# Mutations in a minibinder against an LppA-like lipoprotein

Target, an LppA-like lipoprotein from an unclassified Frigoribacterium: MVLGLALLTACSTGTTGSHDADDGLSLEETGTVATELIDGLQAQIDPTLVASVEAQEDSAAAIGGSADDADGSIQEWRVLRYVNLVPDAPQLDVAESVIDARVADGWTVGLDRETSNAGGRWVTLTSDDGRYDGFELTVQAGDDGASPGQNYVLLGVVGPTVETAPSD

Starting minibinder, 73 residues: RRLRLFNIEGRSARQLRQYMSFLINKYEFDAEDYEDDPAVRDAVEAILNGDVSDEDVEDFAEIIVDELDERLQ

The site is a surface of β-strands bordered by loops. At its center the target presents the hydrophobic and aromatic side chains of Leu80, Tyr82, Trp122, Tyr152 and Leu154. Around them lies a polar rim that includes the acidic Glu54, Glu57 and Asp144, the amides Gln56, Asn84 and Gln140, and the basic Arg113. The binder lays its first helix across this surface, while its N-terminal loop reaches the target's Ala62 and Arg78.

All structures here are computed models, so every effect on binding is a prediction rather than a measurement. Each variant is built on, and compared with, the best design so far, called the template.

## L3R + L48A

With L3R in the binder's N-terminal loop and L48A in its second helix, predicted binding is stronger. Arg3 rests against the target's Ala62, as Leu3 does. Leu48 only grazes the target's Ser116 and Asn117, whereas Ala48 makes a backbone hydrogen bond to Ser116, perhaps because a smaller side chain lets the helix approach that loop.

Elsewhere, binder Arg17 gains a salt bridge with target Asp144, while some contacts lapse, including the backbone hydrogen bond from binder Tyr19 to target Tyr82. Neither mutation can be credited alone, and both enter the template.

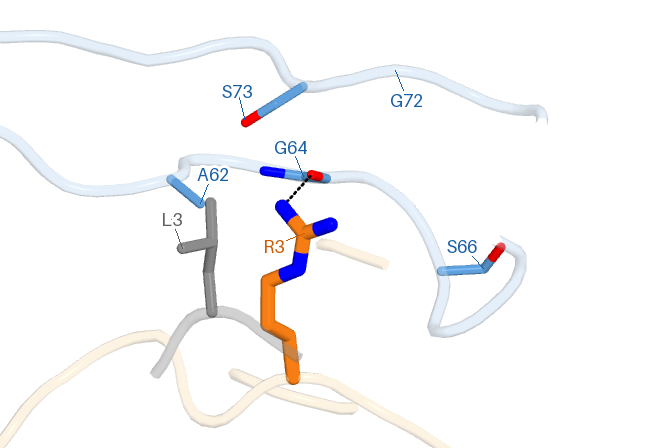
L3R, with the old binder laid onto the new pose, showing the old side chain in gray, the new one in orange and target residues including Ala62, Ser66 and Ser73 in blue. Dashes in these pictures mark polar contacts in a single prediction; the text counts only contacts that most of the models share.

## Y19W

Y19W, in the first helix, reduces predicted binding. Both rings lie against the target's Leu80, and the only added contact is a distant one, between binder Arg3 and target Ser66. The bulkier indole may fit this spot less well, although the contacts show no clear cause. The template keeps Tyr19.

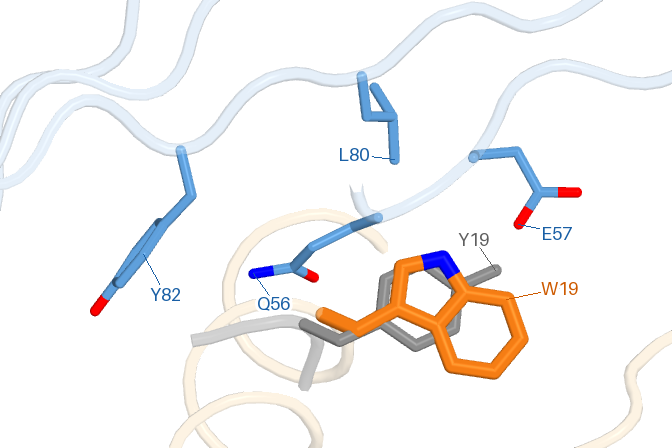
Y19W beside the target's Gln56, Glu57, Leu80 and Tyr82.

## Q18N + N25W

Combining Q18N and N25W in the first helix makes predicted binding much weaker. In the template, Gln18 hydrogen-bonds to the target's Gln56 and Asn84, makes a backbone hydrogen bond to Tyr82, and lies against Tyr82 and Tyr152. Binder Asn25 sits on target Trp122 and makes a backbone hydrogen bond to Arg113.

The variant cannot be placed reliably on the target, so its contacts are unknown. Asparagine may be too short at position 18, tryptophan too large at 25, or both. Neither is kept.

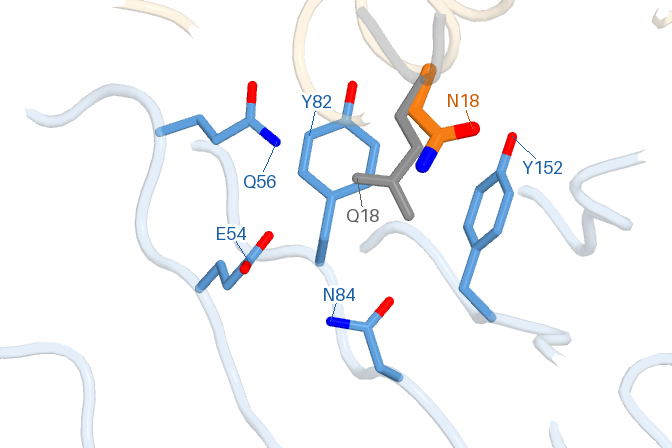
Q18N, with the variant laid onto the earlier design's pose, among the target's Glu54, Gln56, Tyr82, Asn84 and Tyr152.

## R14Y

Predicted binding is greatly reduced by R14Y. Arg14, early in the first helix, forms a salt bridge with the target's Asp144 and hydrogen bonds to Asn84 and Gln150, including the backbone of the latter. With tyrosine there, no dependable binding arrangement emerges. A rigid, neutral ring probably cannot replace a long, charged side chain that reaches several polar partners at once. Arg14 stays.

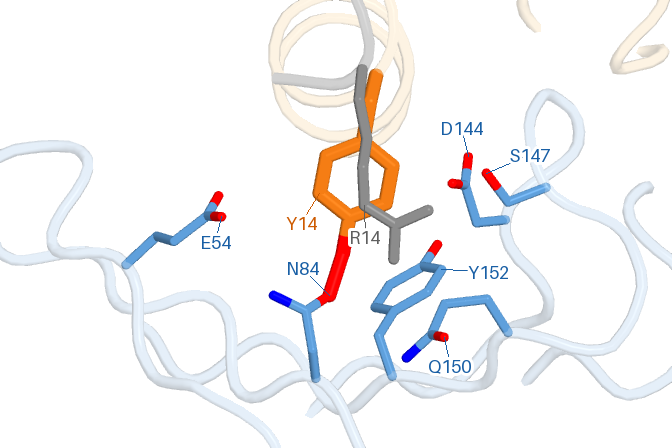
R14Y near the target's Glu54, Asn84, Asp144 and Gln150.

## A48S

A48S leaves predicted binding essentially unchanged. Serine makes the same backbone hydrogen bond from the second helix to the target's Ser116, a bond that needs no side-chain hydroxyl. Binder Arg14 loses some contact with target Gln150 at no evident cost. The template retains Ala48.

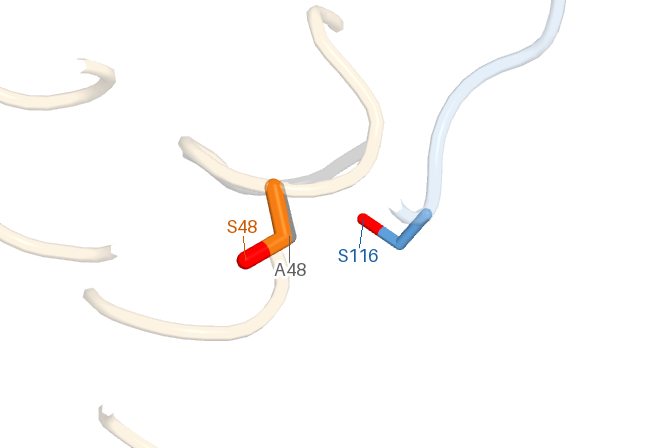
A48S next to the target's Ser116.

## R1I

At the binder's N-terminus, R1I gives weaker predicted binding. Neither arginine nor isoleucine holds a lasting contact with the target, so the contacts do not explain the result, and the mutation is dropped.

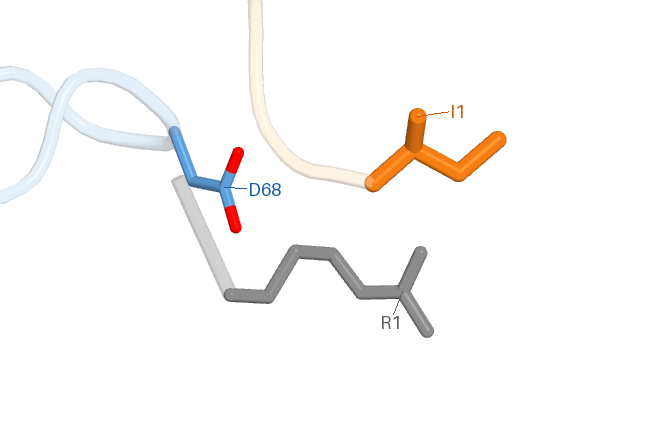
R1I and the target's Asp68, with the old binder laid onto the new pose.

## Q15H

The Q15H variant has reduced predicted binding. Gln15, in the first helix, leans on the target's Gln56, and histidine touches both Gln56 and Glu54. Touching more of the target is therefore no guarantee of a gain, and the ring may suit this polar rim less well than a flexible amide does. Gln15 remains.

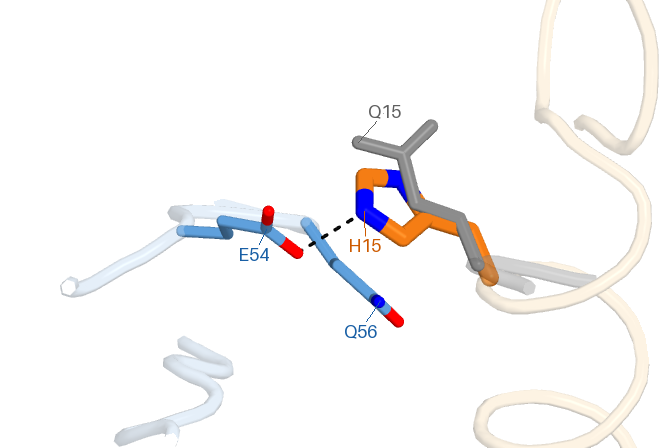
Q15H beside the target's Glu54 and Gln56.

## S21H + N49S

When S21H in the first helix is paired with N49S in the second, predicted binding is weaker. His21 preserves the hydrogen bond that serine makes to the target's Gln140, and position 49 only brushes target Asn117 with either side chain. Farther away, binder Arg14 loses a hydrogen bond to target Gln150, but A48S loses that bond without penalty. The cause is unclear and cannot be assigned to either mutation, and both are set aside.

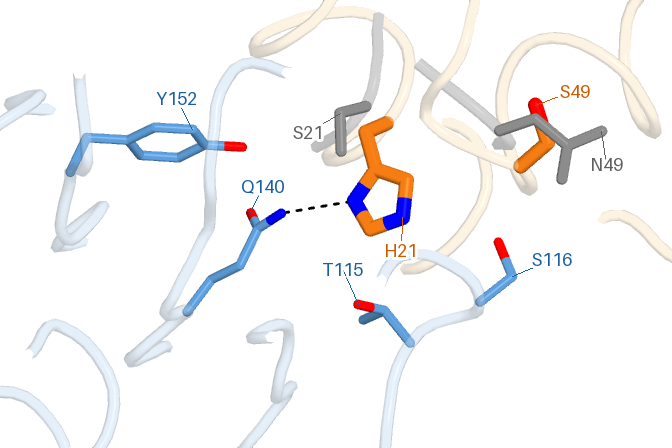
S21H + N49S with the target's Thr115, Ser116, Gln140 and Tyr152.

## Q18V + F22M

Together, Q18V and F22M sharply reduce predicted binding. These positions lie one helical turn apart over the center of the site, where Gln18 meets the target's Tyr82 and Tyr152 and Phe22 covers its Leu80, Trp122 and Leu154. The modeled complex is too uncertain for new contacts to be read. Valine is short and lacks the glutamine amide, while methionine gives up a broad aromatic face, so the pair may leave the center poorly filled. Their effects cannot be separated, and the template stays as it is.

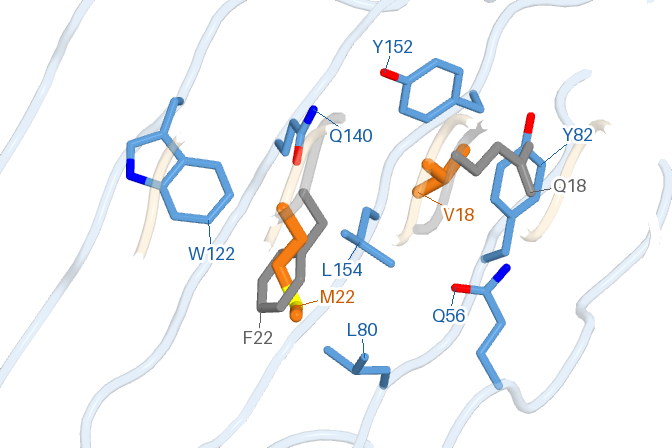
Q18V + F22M with target residues including Leu80, Tyr82, Trp122, Tyr152 and Leu154.

## N25R

N25R on its own makes predicted binding much weaker. Asn25 normally lies by the target's Trp122 and Arg113, and the variant has no trustworthy placement. Arginine may crowd this spot and bring a like charge close to Arg113. Crowding would also fit the result of Q18N + N25W, though that pair does not isolate it. Asn25 is retained.

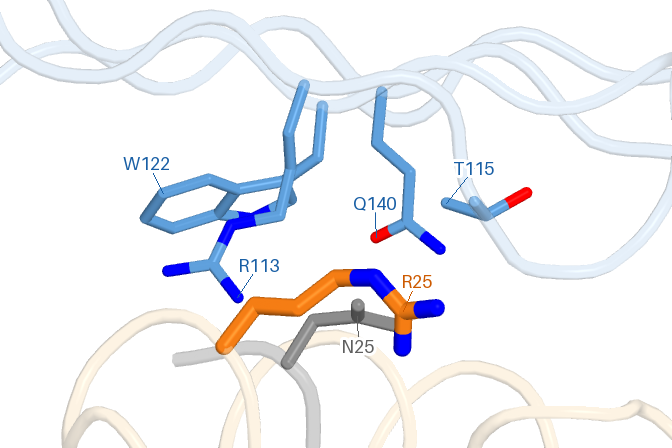
N25R near the target's Arg113, Thr115, Trp122 and Gln140.

## F22Y

Predicted binding is improved by F22Y. Tyrosine keeps the phenylalanine's contacts with the target's Leu80, Trp122 and Leu154. Elsewhere, binder Ala48 gains a hydrogen bond between its backbone and that of target Asn117, while binder Arg14 loses its salt bridge to Asp144 and its packing against Gln150.

The ring plausibly preserves the hydrophobic fit while its hydroxyl suits the polar surroundings. No new partner appears for that hydroxyl, however, so the source of the gain is uncertain. Tyr22 joins the template.

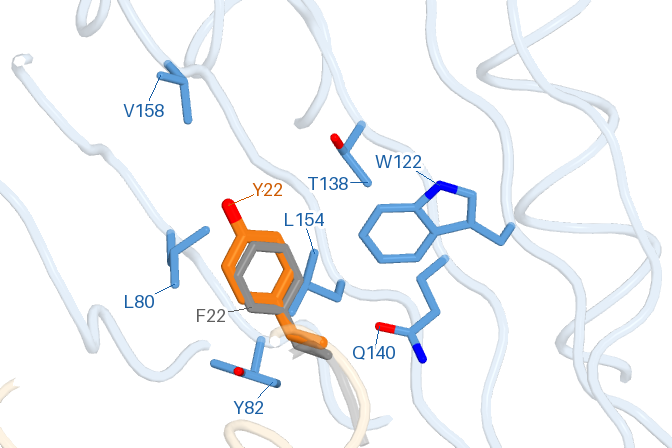
F22Y among target residues including Leu80, Trp122, Thr138, Gln140 and Leu154.

## Q18H

With Q18H, predicted binding is much weaker. Histidine still lies against the target's Tyr82 and Tyr152 and hydrogen-bonds to Tyr82, but Gln18's bond to Asn84 and its backbone bond to Tyr82 are gone. Binder Ala48 also loses its backbone bond to target Asn117, although Arg14 recovers its salt bridge with Asp144. These changes look modest for so large an effect, and a rigid, polar ring may simply sit poorly against the tyrosines. The mutation is not carried forward.

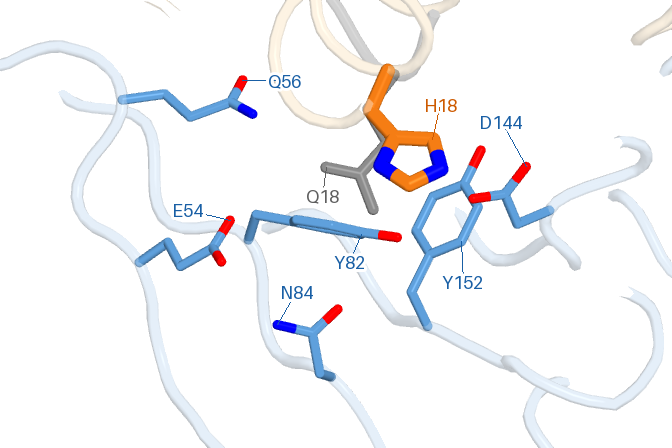
Q18H with target residues including Tyr82, Asn84, Asp144 and Tyr152.

## Q18I

With Q18I, predicted binding is much stronger. Isoleucine keeps the packing against the target's Tyr82 and Tyr152 and makes none of the hydrogen bonds of Gln18. Nearby, binder Arg14 gains a salt bridge with target Asp144 and a hydrogen bond to the backbone of Gln150, and binder Gln15 gains one to Glu54. In exchange, the binder loses the bond from Ser21 to Gln140, the contact of Tyr22 with Trp122 and the backbone bond from Ala48 to Asn117.

A likely reading is that the target's tyrosines prefer a nonpolar partner of sufficient size, which can be buried without the cost of stripping water from a polar group. Valine is chemically similar, but it is smaller and appears only alongside F22M, so its result does not rule this out. Ile18 enters the template.

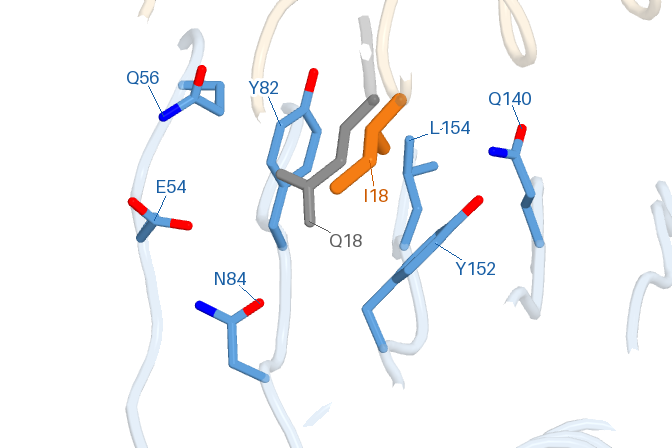
Q18I among target residues including Tyr82, Asn84, Tyr152 and Leu154.

## R11M

R11M, in the loop before the first helix, leaves predicted binding about the same. Arg11 hydrogen-bonds to the target's Gln56 and forms a salt bridge with Glu57, whereas methionine simply rests on Gln56. Binder Arg14 and Gln15 lose their polar links to target Glu54, while Ile18 gains contact with target Leu154 and Tyr19 a hydrogen bond to Glu57. The gains may offset the losses. The template keeps Arg11.

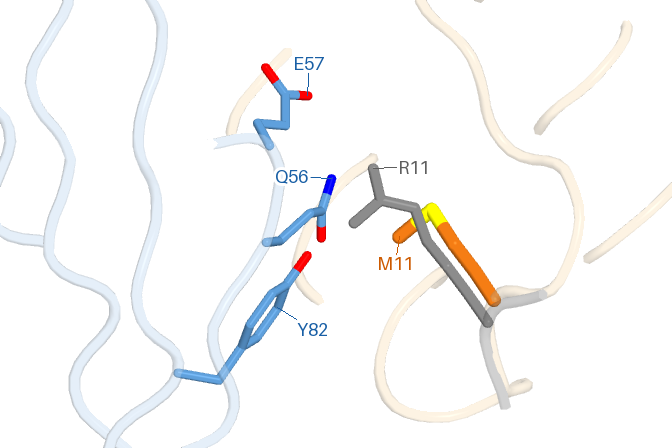
R11M beside the target's Gln56, Glu57 and Tyr82.

## S21N

Predicted binding is effectively unchanged by S21N. Ser21 has only a marginal contact with the target's Gln140 in this template, and asparagine reaches it with a hydrogen bond. Binder Tyr22 regains target Trp122, and Ala48 its backbone bond to Asn117. Against that, Tyr22 loses its contacts with target Thr138 and Gln140, and binder Lys26 its salt bridge with Glu136. The exchange appears even, and Ser21 stays.

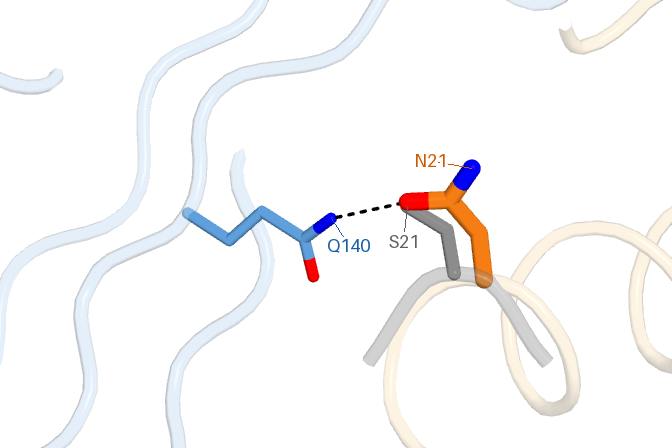
S21N next to the target's Gln140.

## R1S

R1S makes no appreciable difference to predicted binding. Arg1 has no persistent partner, while Ser1 makes a backbone hydrogen bond to the target's Ser66. Binder Arg11 meanwhile loses its salt bridge with target Glu57. Since serine also removes the side-chain charge, charge loss alone is unlikely to explain the R1I result, and this terminus may just prefer a polar residue. The template retains Arg1.

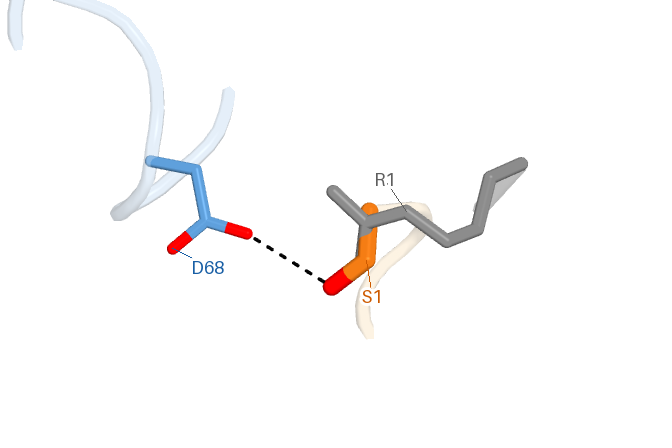
R1S and the target's Asp68, with the old binder laid onto the new pose.

## L3R + Q18I + F22Y + L48A

The best design overall carries L3R + Q18I + F22Y + L48A. Its predicted binding is much stronger than that of the starting design, and its interface is modeled with confidence.

Final sequence: RRRRLFNIEGRSARQLRIYMSYLINKYEFDAEDYEDDPAVRDAVEAIANGDVSDEDVEDFAEIIVDELDERLQ

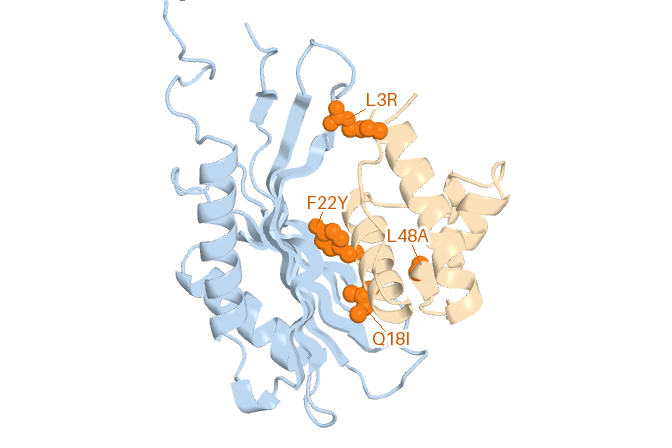
The whole final complex, with the target in pale blue, the binder in pale orange and the side chains that differ from the start as orange spheres.

## What this target wants from a binder

The predictions favor a helix that covers the target's hydrophobic center with binder positions 18, 19 and 22. Isoleucine at 18, against target Tyr82 and Tyr152, gives the largest predicted gain. Tyrosine is preferred to tryptophan at 19, over target Leu80, and to phenylalanine at 22, over Leu80 and Leu154.

Around that center, the models favor polar side chains matched to the rim: arginine at binder position 14 for target Glu54, Asn84 and Asp144, glutamine at 15 for Glu54 and Gln56, and a compact asparagine at 25 for Arg113 and Trp122. In the final model, binder Arg17, Lys26 and Glu28 add salt bridges to target Asp144, Glu136 and Arg113 respectively, and binder Leu5 and Phe6 hold the N-terminal loop against target Arg78, though none of these is tested by mutation. There is more freedom at the binder's edges, where serine at 1 or 48, methionine at 11 and asparagine at 21 are each tolerated.

The predictions argue most strongly against tyrosine at binder position 14, histidine at 18 and arginine, or probably any bulky residue, at 25. They also disfavor histidine at 15, tryptophan at 19 and isoleucine at 1. On this surface, a well-fitted nonpolar side chain at the center appears to do more for predicted binding than an extra hydrogen bond at the edge.